Designing a nanobody against a HicB-like antitoxin domain

The most distinctive residue of this site was a phenylalanine, projecting from a helix into the aromatic side chains of a nanobody. It belonged to our target, a bacterial protein containing a HicB-like antitoxin domain. Every complex I describe was a computed model, and every binding outcome a prediction drawn from it, with nothing measured.

The target sequence was: MKDKYIIDNLPKEYVLNEPLIVTVEHSSKDDFIACFYDVNIYGYGDTISEALDDLKELMIDQLEFLLKEKEQVILGLTPQKQLDVLCRHIRKRSVS

The starting nanobody was: QVQLVESGGGLVQAGGSLRLSCAASGFIIYKAQTYWYRQAPGKEREWVAAIVGPGGNPEYADSVKGRFTISRDNAKNTVYLQMNSLKPEDTAVYYCYVLRKGQYWGQGTQVTVSA

Structure prediction before any mutation:
Amino acid sequence: MKDKYIIDNLPKEYVLNEPLIVTVEHSSKDDFIACFYDVNIYGYGDTISEALDDLKELMIDQLEFLLKEKEQVILGLTPQKQLDVLCRHIRKRSVS
Amino acid sequence: QVQLVESGGGLVQAGGSLRLSCAASGFIIYKAQTYWYRQAPGKEREWVAAIVGPGGNPEYADSVKGRFTISRDNAKNTVYLQMNSLKPEDTAVYYCYVLRKGQYWGQGTQVTVSA
């Protein structure tokens, strides 16, 4: 059974435009698996909190990679969709 | 220490097949997002295929869909790219890219498809 959870912060200099609803499930291997299905990114942990933190880290790692990659190449369909969705939800912290 | 070792490249005639391997050490491959990219001489790198999630759900670029199959062997900690019906335009260096607590690239394996 997959349960919905909210993340409202991100690591490093990144912030969410709005709190993000993600899913967490308990796997048969005793891991918790957090997923943001819109971008097909999965985080893993021994607790729900660890899985959510892992998901946040992976979302940021992929965002950073894709932003750098698109400066050099035309992205393929799947990576471009990931980038578009990530950019819709995530921004860098601004100076007020 | 994370390592990715690609293998399985070579020279093959058009219409032939090759299977590429990306063997991982230092992390559990099914907890990673794994992508195949390729880069032909004088061209930009392009995405080819991905395998993500606990179920190993594949995705493909339109140019290879129906010809290439990405798969994962969790026991061997290895991701494969089965390439069938190869064409000269598939000639490239193929790279394995893994997202897991950072971004990692293999060294690449050359695939050459002759007419």
């Amino acid at each position: 059974m997959k349960d919905k959870y909210i993340i409202d912060n991100l690591p490093k200099e990144y912030v969410l435009n709005e709190p993000l609803i993600v899913t967490v499930e308990h796997s048969s291997k005793d891991d918790f698996i957090a997923c943001f299905y819109d971008v097909n990114i999965y985080g893993y942990g021994d607790t729900i909190s660890e899985a959510l933190d892992d998901l946040k880290e992976l979302m940021i790692d992929q965002l950073e990679f894709l932003l750098k990659e698109k400066e050099q190449v035309i992205l393929g369909l799947t990576p471009q969709k990931q980038l578009d969705v990530l950019c819709r939800h995530i921004r860098k912290r601004s100076v007020s | 220490q994370v390592q990715l070792v690609e293998s399985g490249g070579g020279l093959v005639q058009a219409g032939g097949s090759l299977r590429l391997s990306c063997a991982a050490s230092g992390f559990i491959i099914y907890k990673a997002q794994t992508y195949w990219y390729r880069q032909a001489p004088g061209k930009e790198r392009e995405w080819v295929a991905a395998i993500v999630g606990p179920g190993g759900n594949p995705e493909y670029a339109d140019s290879v869909k129906g010809r290439f199959t990405i798969s994962r062997d969790n026991a061997k900690n290895t991701v494969y790219l089965q390439m069938n019906s190869l064409k000269p335009e598939d000639t490239a260096v193929y790279y394995c890219y893994v997202l897991r607590k950072g971004q990692y690239w293999g060294q690449g394996t050359q695939v050459t498809v002759s007419a």

I number residues sequentially along each chain, without an antibody numbering scheme. That phenylalanine was target F65, surrounded by binder Y37, Y97, Q103 and W105. The binder's CDR3 loop also faced an acidic stretch of the target, from D54 to D61, while CDR1 and CDR2 lay against strands bearing target Y42 and Y44. Each design was built from, and compared with, the best one so far, which I call the reference.

The first design was K31M+Y97P+L99S. Binder K31 had formed a salt bridge with target D31, Y97 had engaged target Q62 and F65, and L99 had rested against target L58, D61 and Q62. With these mutations, it was predicted to be a poorer binder than the reference. M31 lay against target Y44 without the bridge, P97 had no lasting partner, and S99 hydrogen-bonded to target Q62. Stripping large side chains from the helix face probably cost something, although no mutation was isolated.

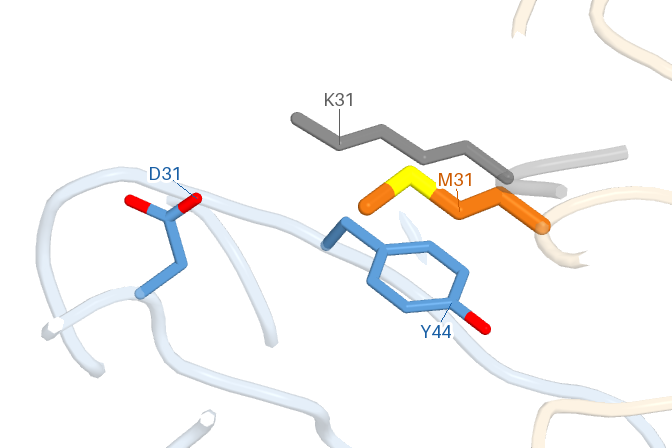
K31M beside target D31 and Y44, with the old side chain gray, the new one orange and the target's residues blue. Dashes in these pictures mark polar contacts in a single prediction; the discussion ignores those that don't recur across predictions.

Next came Y30R in CDR1, where the tyrosine had made a backbone hydrogen bond to target Y44. As I read the prediction, this was a non-event for binding, and the reference stayed. The arginine only grazed Y44, suggesting that the binder's ring here had contributed little.

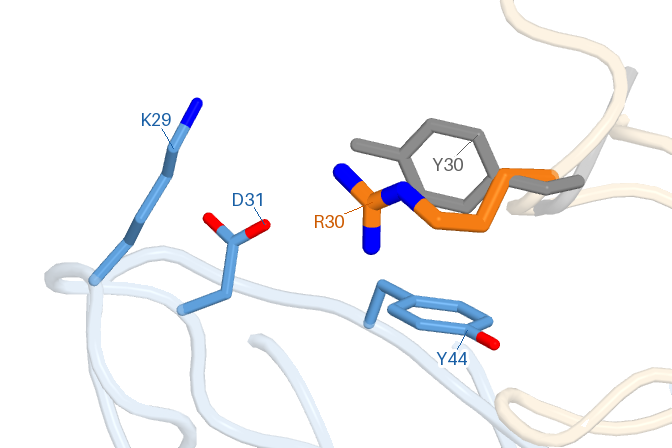
Y30R with target K29, D31 and Y44.

Y30L+G53P+R100N changed that tyrosine, a CDR2 glycine that brushed target Y42 and Y44, and a CDR3 arginine paired with target D54. This variant's predicted binding fell far below that of the reference. It could not be placed reliably on the target, so there were no contacts to interpret. Proline restricts the backbone far more than glycine and might have distorted CDR2, but that is conjecture.

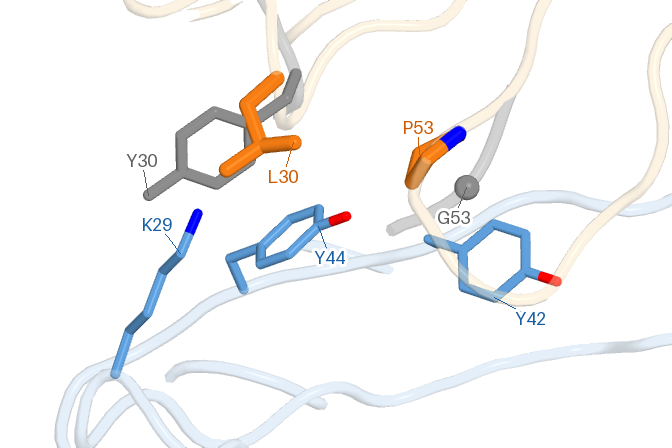
G53P and Y30L, laid onto the earlier design's pose, with target K29, Y42 and Y44.

In P54R+L99Y+K101W, the proline had sat against target I33 and Y42, the leucine against the helix, and the lysine had bridged to target D54 and E57. The result was a large loss in predicted affinity. Again the binding orientation was uncertain. Bulkier side chains may have crowded the interface, or the lysine may have been missed.

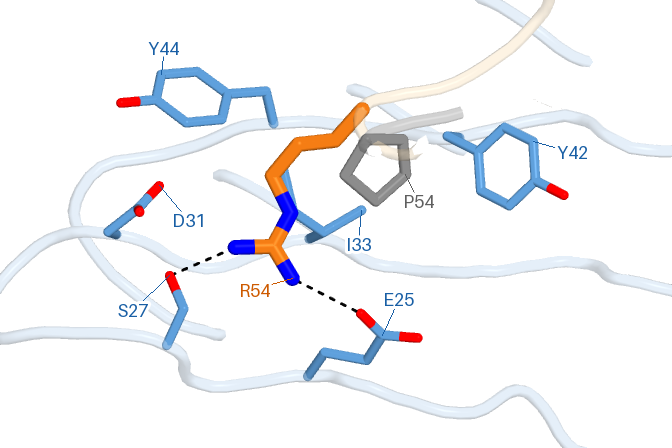
P54R with target residues including D31, I33, Y42 and Y44.

G55E altered a CDR2 glycine with no regular partner on the target. The change helped predicted binding, and this design became the reference. The glutamate had no regular partner in this model either, so the contacts did not explain the gain.

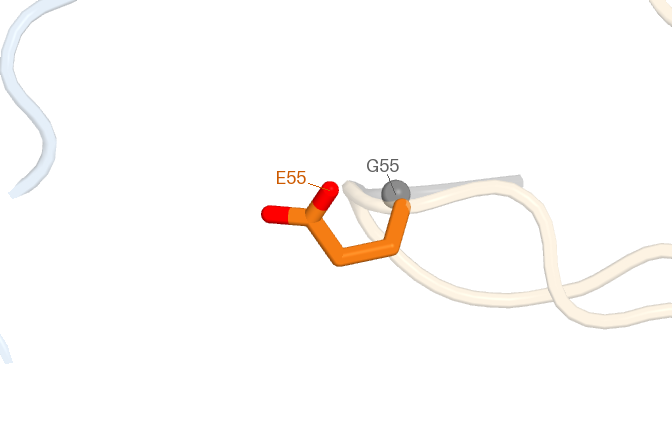
G55E, with no target residue near enough to draw.

Then came Y30S+R100F+Q103G. Binder Y30 had touched target K29 and Y44, R100 had paired with target D54, and Q103 had hydrogen-bonded to the backbone of target D61 while leaning on F65. Swapping these in was expected to leave a weaker binder. S30 and F100 only skimmed the target and G103 lost touch with it, although binder R45 gained a backbone hydrogen bond with target I74. Any of the lost interactions could have been responsible.

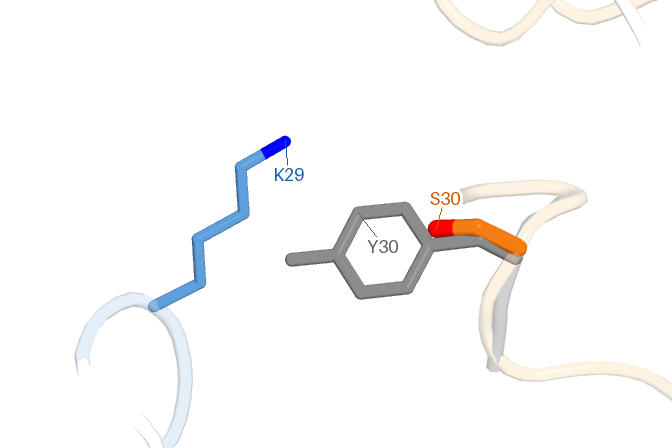
Y30S beside target K29.

P58T replaced a CDR2 proline that made no consistent contact with the target. With it, the binder was predicted to be on par with the reference, and the mutation was set aside. The threonine also stayed clear of the target, which probably explained the tolerance.

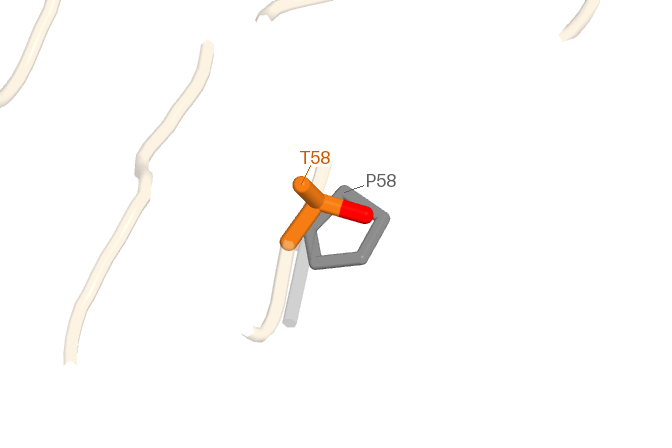
P58T, with no target residue within drawing range.

V52F changed a CDR2 valine that lay against target N40. The way I see the model, this was a gain for binding, and F52 joined E55 in the reference. The phenylalanine kept target N40 and also reached T78. The larger ring plausibly filled space between a strand and a helix that valine was too short to span.

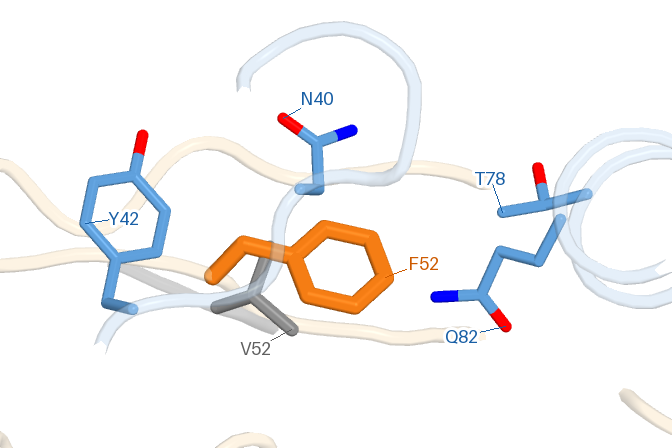
V52F with target N40, Y42, T78 and Q82.

In Q33W+Y35H+K101L, binder Q33 had touched target I41, Y35 had hydrogen-bonded to target Q62 and Q82, and K101 had paired with target D54. The variant's computed binding badly underperformed the reference. W33 did engage target N40, I41 and Q62, but H35 lost the tyrosine's bonds and L101 merely brushed target L58. New contact at one position apparently could not offset lost polar interactions elsewhere, though the tryptophan itself may also have been a burden.

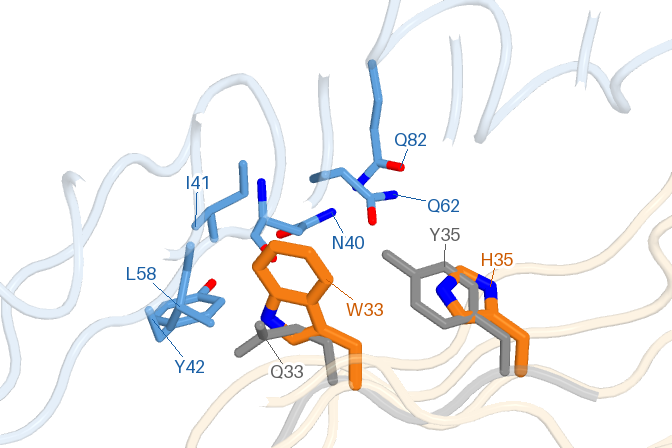
Q33W and Y35H with target N40, I41, Y42, L58, Q62 and Q82.

Y30S then appeared alone, at the position with the backbone hydrogen bond to target Y44. It gave parity in predicted affinity, leaving the reference unchanged. Serine kept that bond, which made sense, since a backbone interaction need not depend on the side chain.

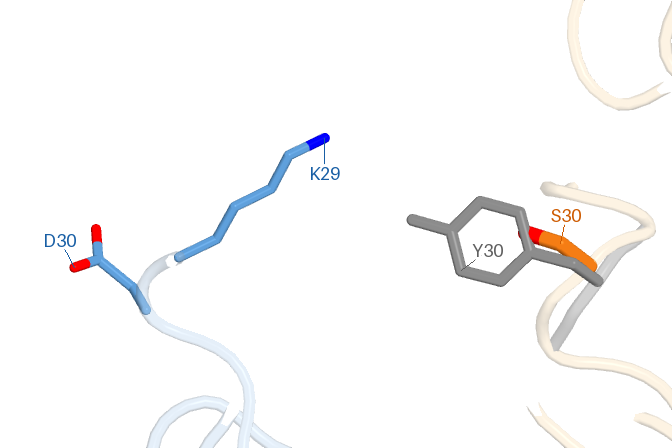
Y30S with target K29 and D30.

N57L replaced a CDR2 asparagine in glancing contact with target Y42. The change was neutral for predicted binding and was not adopted. Leucine made similarly faint contact with target N40, so this position seemed to lie at the rim of the interface.

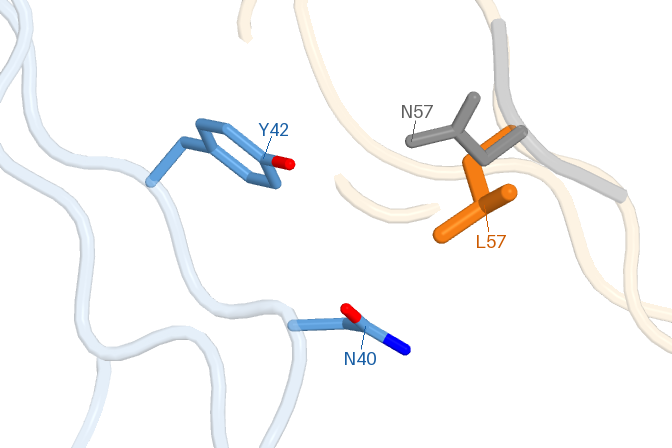
N57L near target N40 and Y42.

K31R changed a CDR1 lysine that, in the current reference, rested on target Y44. Swapping it in was expected to leave an equally good binder, and the lysine stayed. Arginine held on to Y44 and formed a salt bridge with target D31, while binder W47 lost contact with target L77. A salt bridge need not bring a net gain, perhaps because both charges give up favorable contact with water.

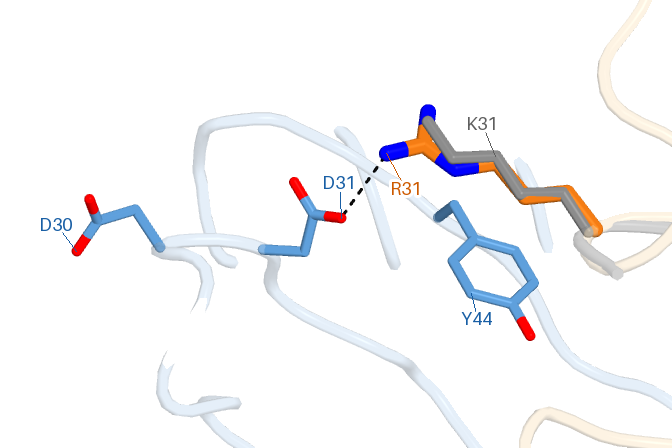
K31R with target D30, D31 and Y44.

E59I altered a CDR2 glutamate lying against target T78. This made for a poorer predicted binder than the reference. Isoleucine lay against T78 too, so the contacts offered no clear explanation. One possibility is that the threonine's hydroxyl preferred a polar neighbor.

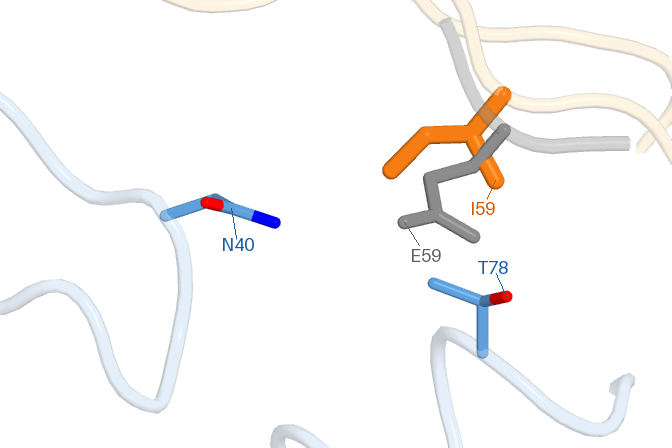
E59I beside target N40 and T78.

L99Y on its own replaced the leucine nestled against target L58, D61 and Q62. To my eye, the prediction made it a non-event for binding, and the leucine remained. Tyrosine retained target L58 and Q62, so there seemed to be room for a ring. That shifted suspicion for the earlier P54R+L99Y+K101W result toward its other mutations.

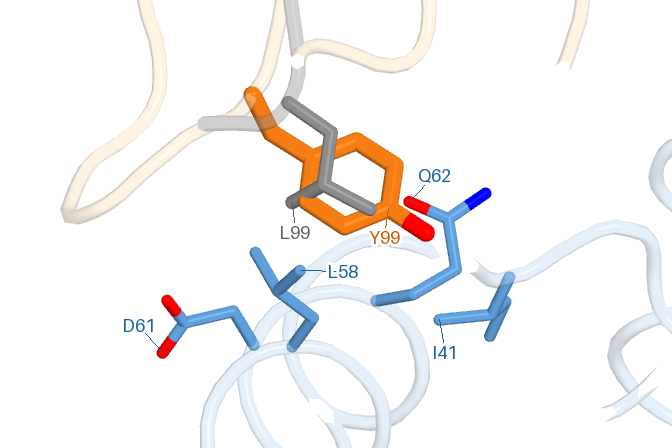
L99Y with target I41, L58, D61 and Q62.

Y30S+N57L+R100F changed residues that had, respectively, made a backbone bond to target Y44, grazed target Y42 and bridged to target D54. This variant's predicted binding outperformed the reference, and all three mutations were carried forward. The new side chains touched the target only lightly, but their neighbors' contacts shifted. Binder Q33 reached target Y42, L99 reached target I41, and K101 hydrogen-bonded to the backbone of target Y44, while some contacts with target I33, D61 and L77 disappeared. The loops may have settled into a better fit. Y30S and N57L had each been neutral, which pointed to R100F or to the combination. The earlier loss with Y30S+R100F+Q103G now cast suspicion on Q103G, though those designs also differed at binder positions 52 and 57.

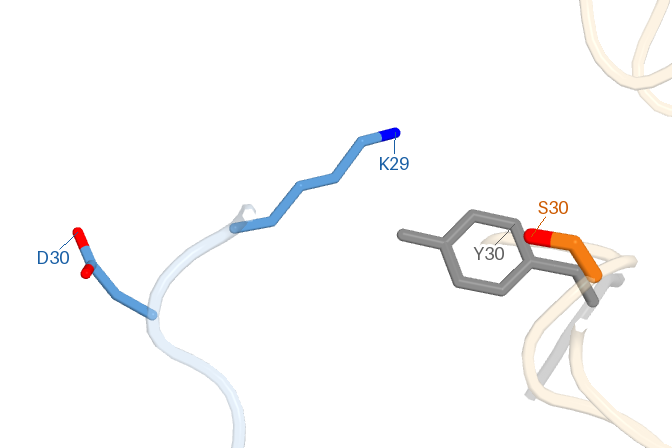
Y30S near target K29 and D30.

I28P changed a CDR1 isoleucine with no persistent hold on the target. Predicted affinity came out level, and the reference stood. Proline found no partner either, and the loop apparently tolerated its rigidity.

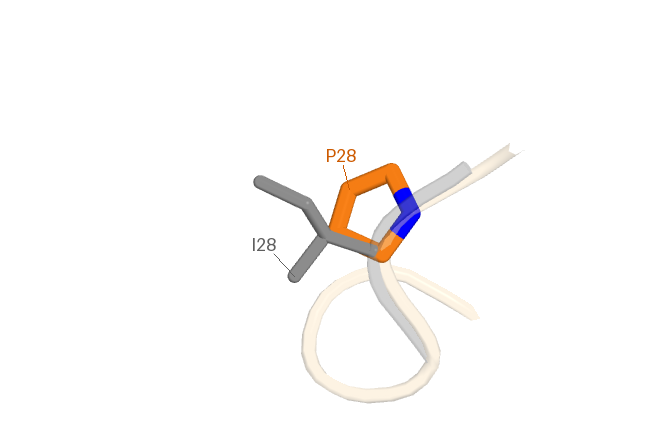
I28P, with no target residue close enough to show.

In K31N+K101N+G102R, binder K31 had engaged target D31 and Y44, K101 had held target D54 and the backbone of Y44, and G102 had skimmed target L58 and D61. The change hurt predicted binding severely. N31 still lay against target Y44, but N101 and R102 made only faint contact with the helix. Neutral asparagines could not replace the lysines' salt bridges, a likely cost that the new arginine did not appear to repay.

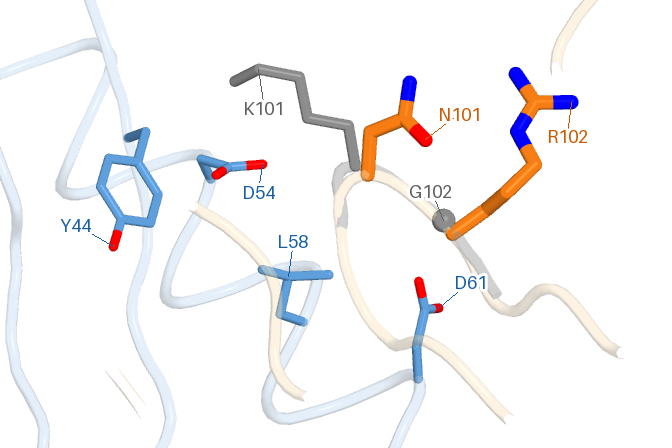
K101N and G102R with target Y44, D54, L58 and D61.

Q33I+K101R+G102N altered the same CDR3 pair, along with a glutamine that had touched target I41 and Y42 and hydrogen-bonded to the latter's backbone. Swapping these in was predicted to leave a much weaker binder. R101 kept the salt bridge with target D54 but lost the bond to Y44, while I33 and N102 scarcely met the target. Positive charge at binder position 101 was apparently not enough. The lysine's shape, the glycine's flexibility or polarity at position 33 may have mattered.

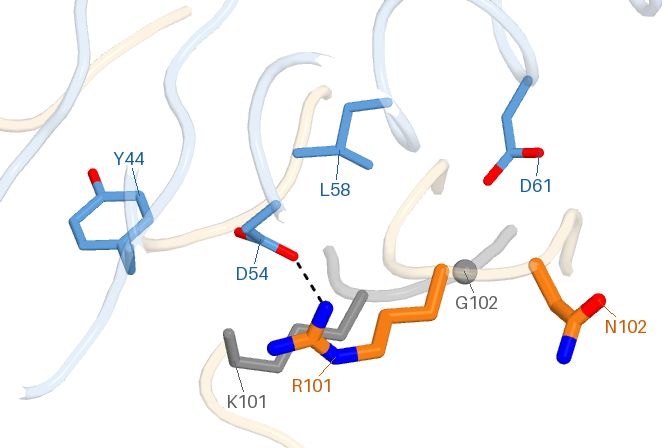
K101R and G102N with target Y44, D54, L58 and D61.

I28P+Q33S+P58T changed that same glutamine beside target I41 and Y42, plus two residues without regular target partners. With these mutations the binder was predicted to be better than the reference, and it took over that role. S33 only brushed target N40 and Y42, and P28 and T58 stayed clear. Elsewhere, binder K31 gained a backbone hydrogen bond to target Y44, F100 settled against that tyrosine, and E55 hydrogen-bonded to target Y37. In exchange, binder Y35 and E59 lost hydrogen bonds to target Q62 and T78, respectively, and L99 left target I41. The small serine may have let the loops reseat, since the other mutations had been neutral singly, but it was never tried alone.

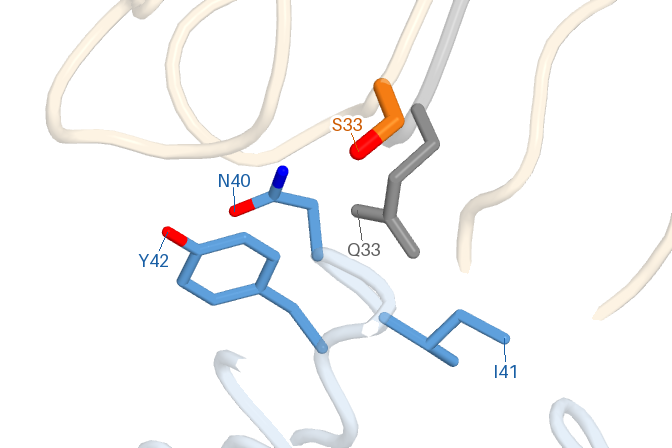
Q33S with target N40, I41 and Y42.

That design was the best overall, with a confidently modeled interface and predicted binding far better than the start. It carried I28P+Y30S+Q33S+V52F+G55E+N57L+P58T+R100F.

Its sequence was: QVQLVESGGGLVQAGGSLRLSCAASGFPISKASTYWYRQAPGKEREWVAAIFGPEGLTEYADSVKGRFTISRDNAKNTVYLQMNSLKPEDTAVYYCYVLFKGQYWGQGTQVTVSA

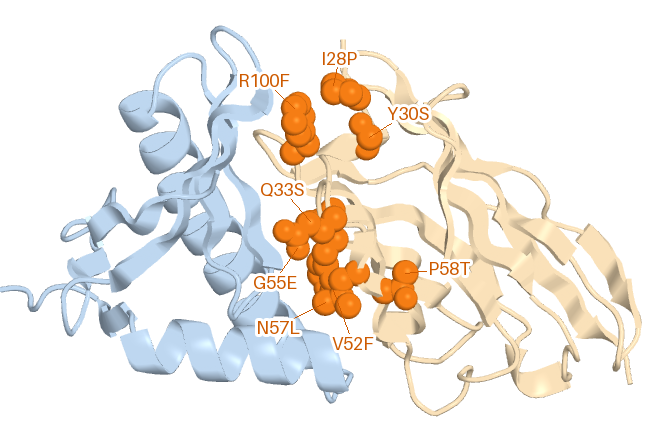
The whole final complex, with the target pale blue, the binder pale orange and the side chains that differ from the start as orange spheres.

So what did this target want? On its helices, the predictions favored an aromatic surface with polar anchors. Binder Y37, Y97 and W105 surrounded target F65, while binder Y35, Y97 and Q103 hydrogen-bonded to target Q82, Q62 and the backbone of D61, respectively. Binder W47 covered target G76, T78 and P79, and binder R45 paired with target E69, although the framework was never varied. Binder position 99 accepted leucine or tyrosine.

In CDR2, the clearest predicted preferences were for phenylalanine at 52, spanning target N40 and T78, and for glutamate at 55 and 59. E55 ended up engaging target K2 and Y37, and E59 lay beside target T78. Around target Y44, the favored binder had lysine or arginine at 31, phenylalanine at 100 and lysine at 101, with small serines at 30 and 33. The phenylalanine at 100 and the serines appeared in improved designs only as parts of combinations.

The predictions argued against isoleucine at binder position 59, and against designs that put proline at 53 or 97 or gave up Y35, P54, G102 or Q103. Every design that replaced K101 fared far worse. Apart from position 59, those warnings came from grouped mutations, so I would keep those residues while remaining unsure of each one's share.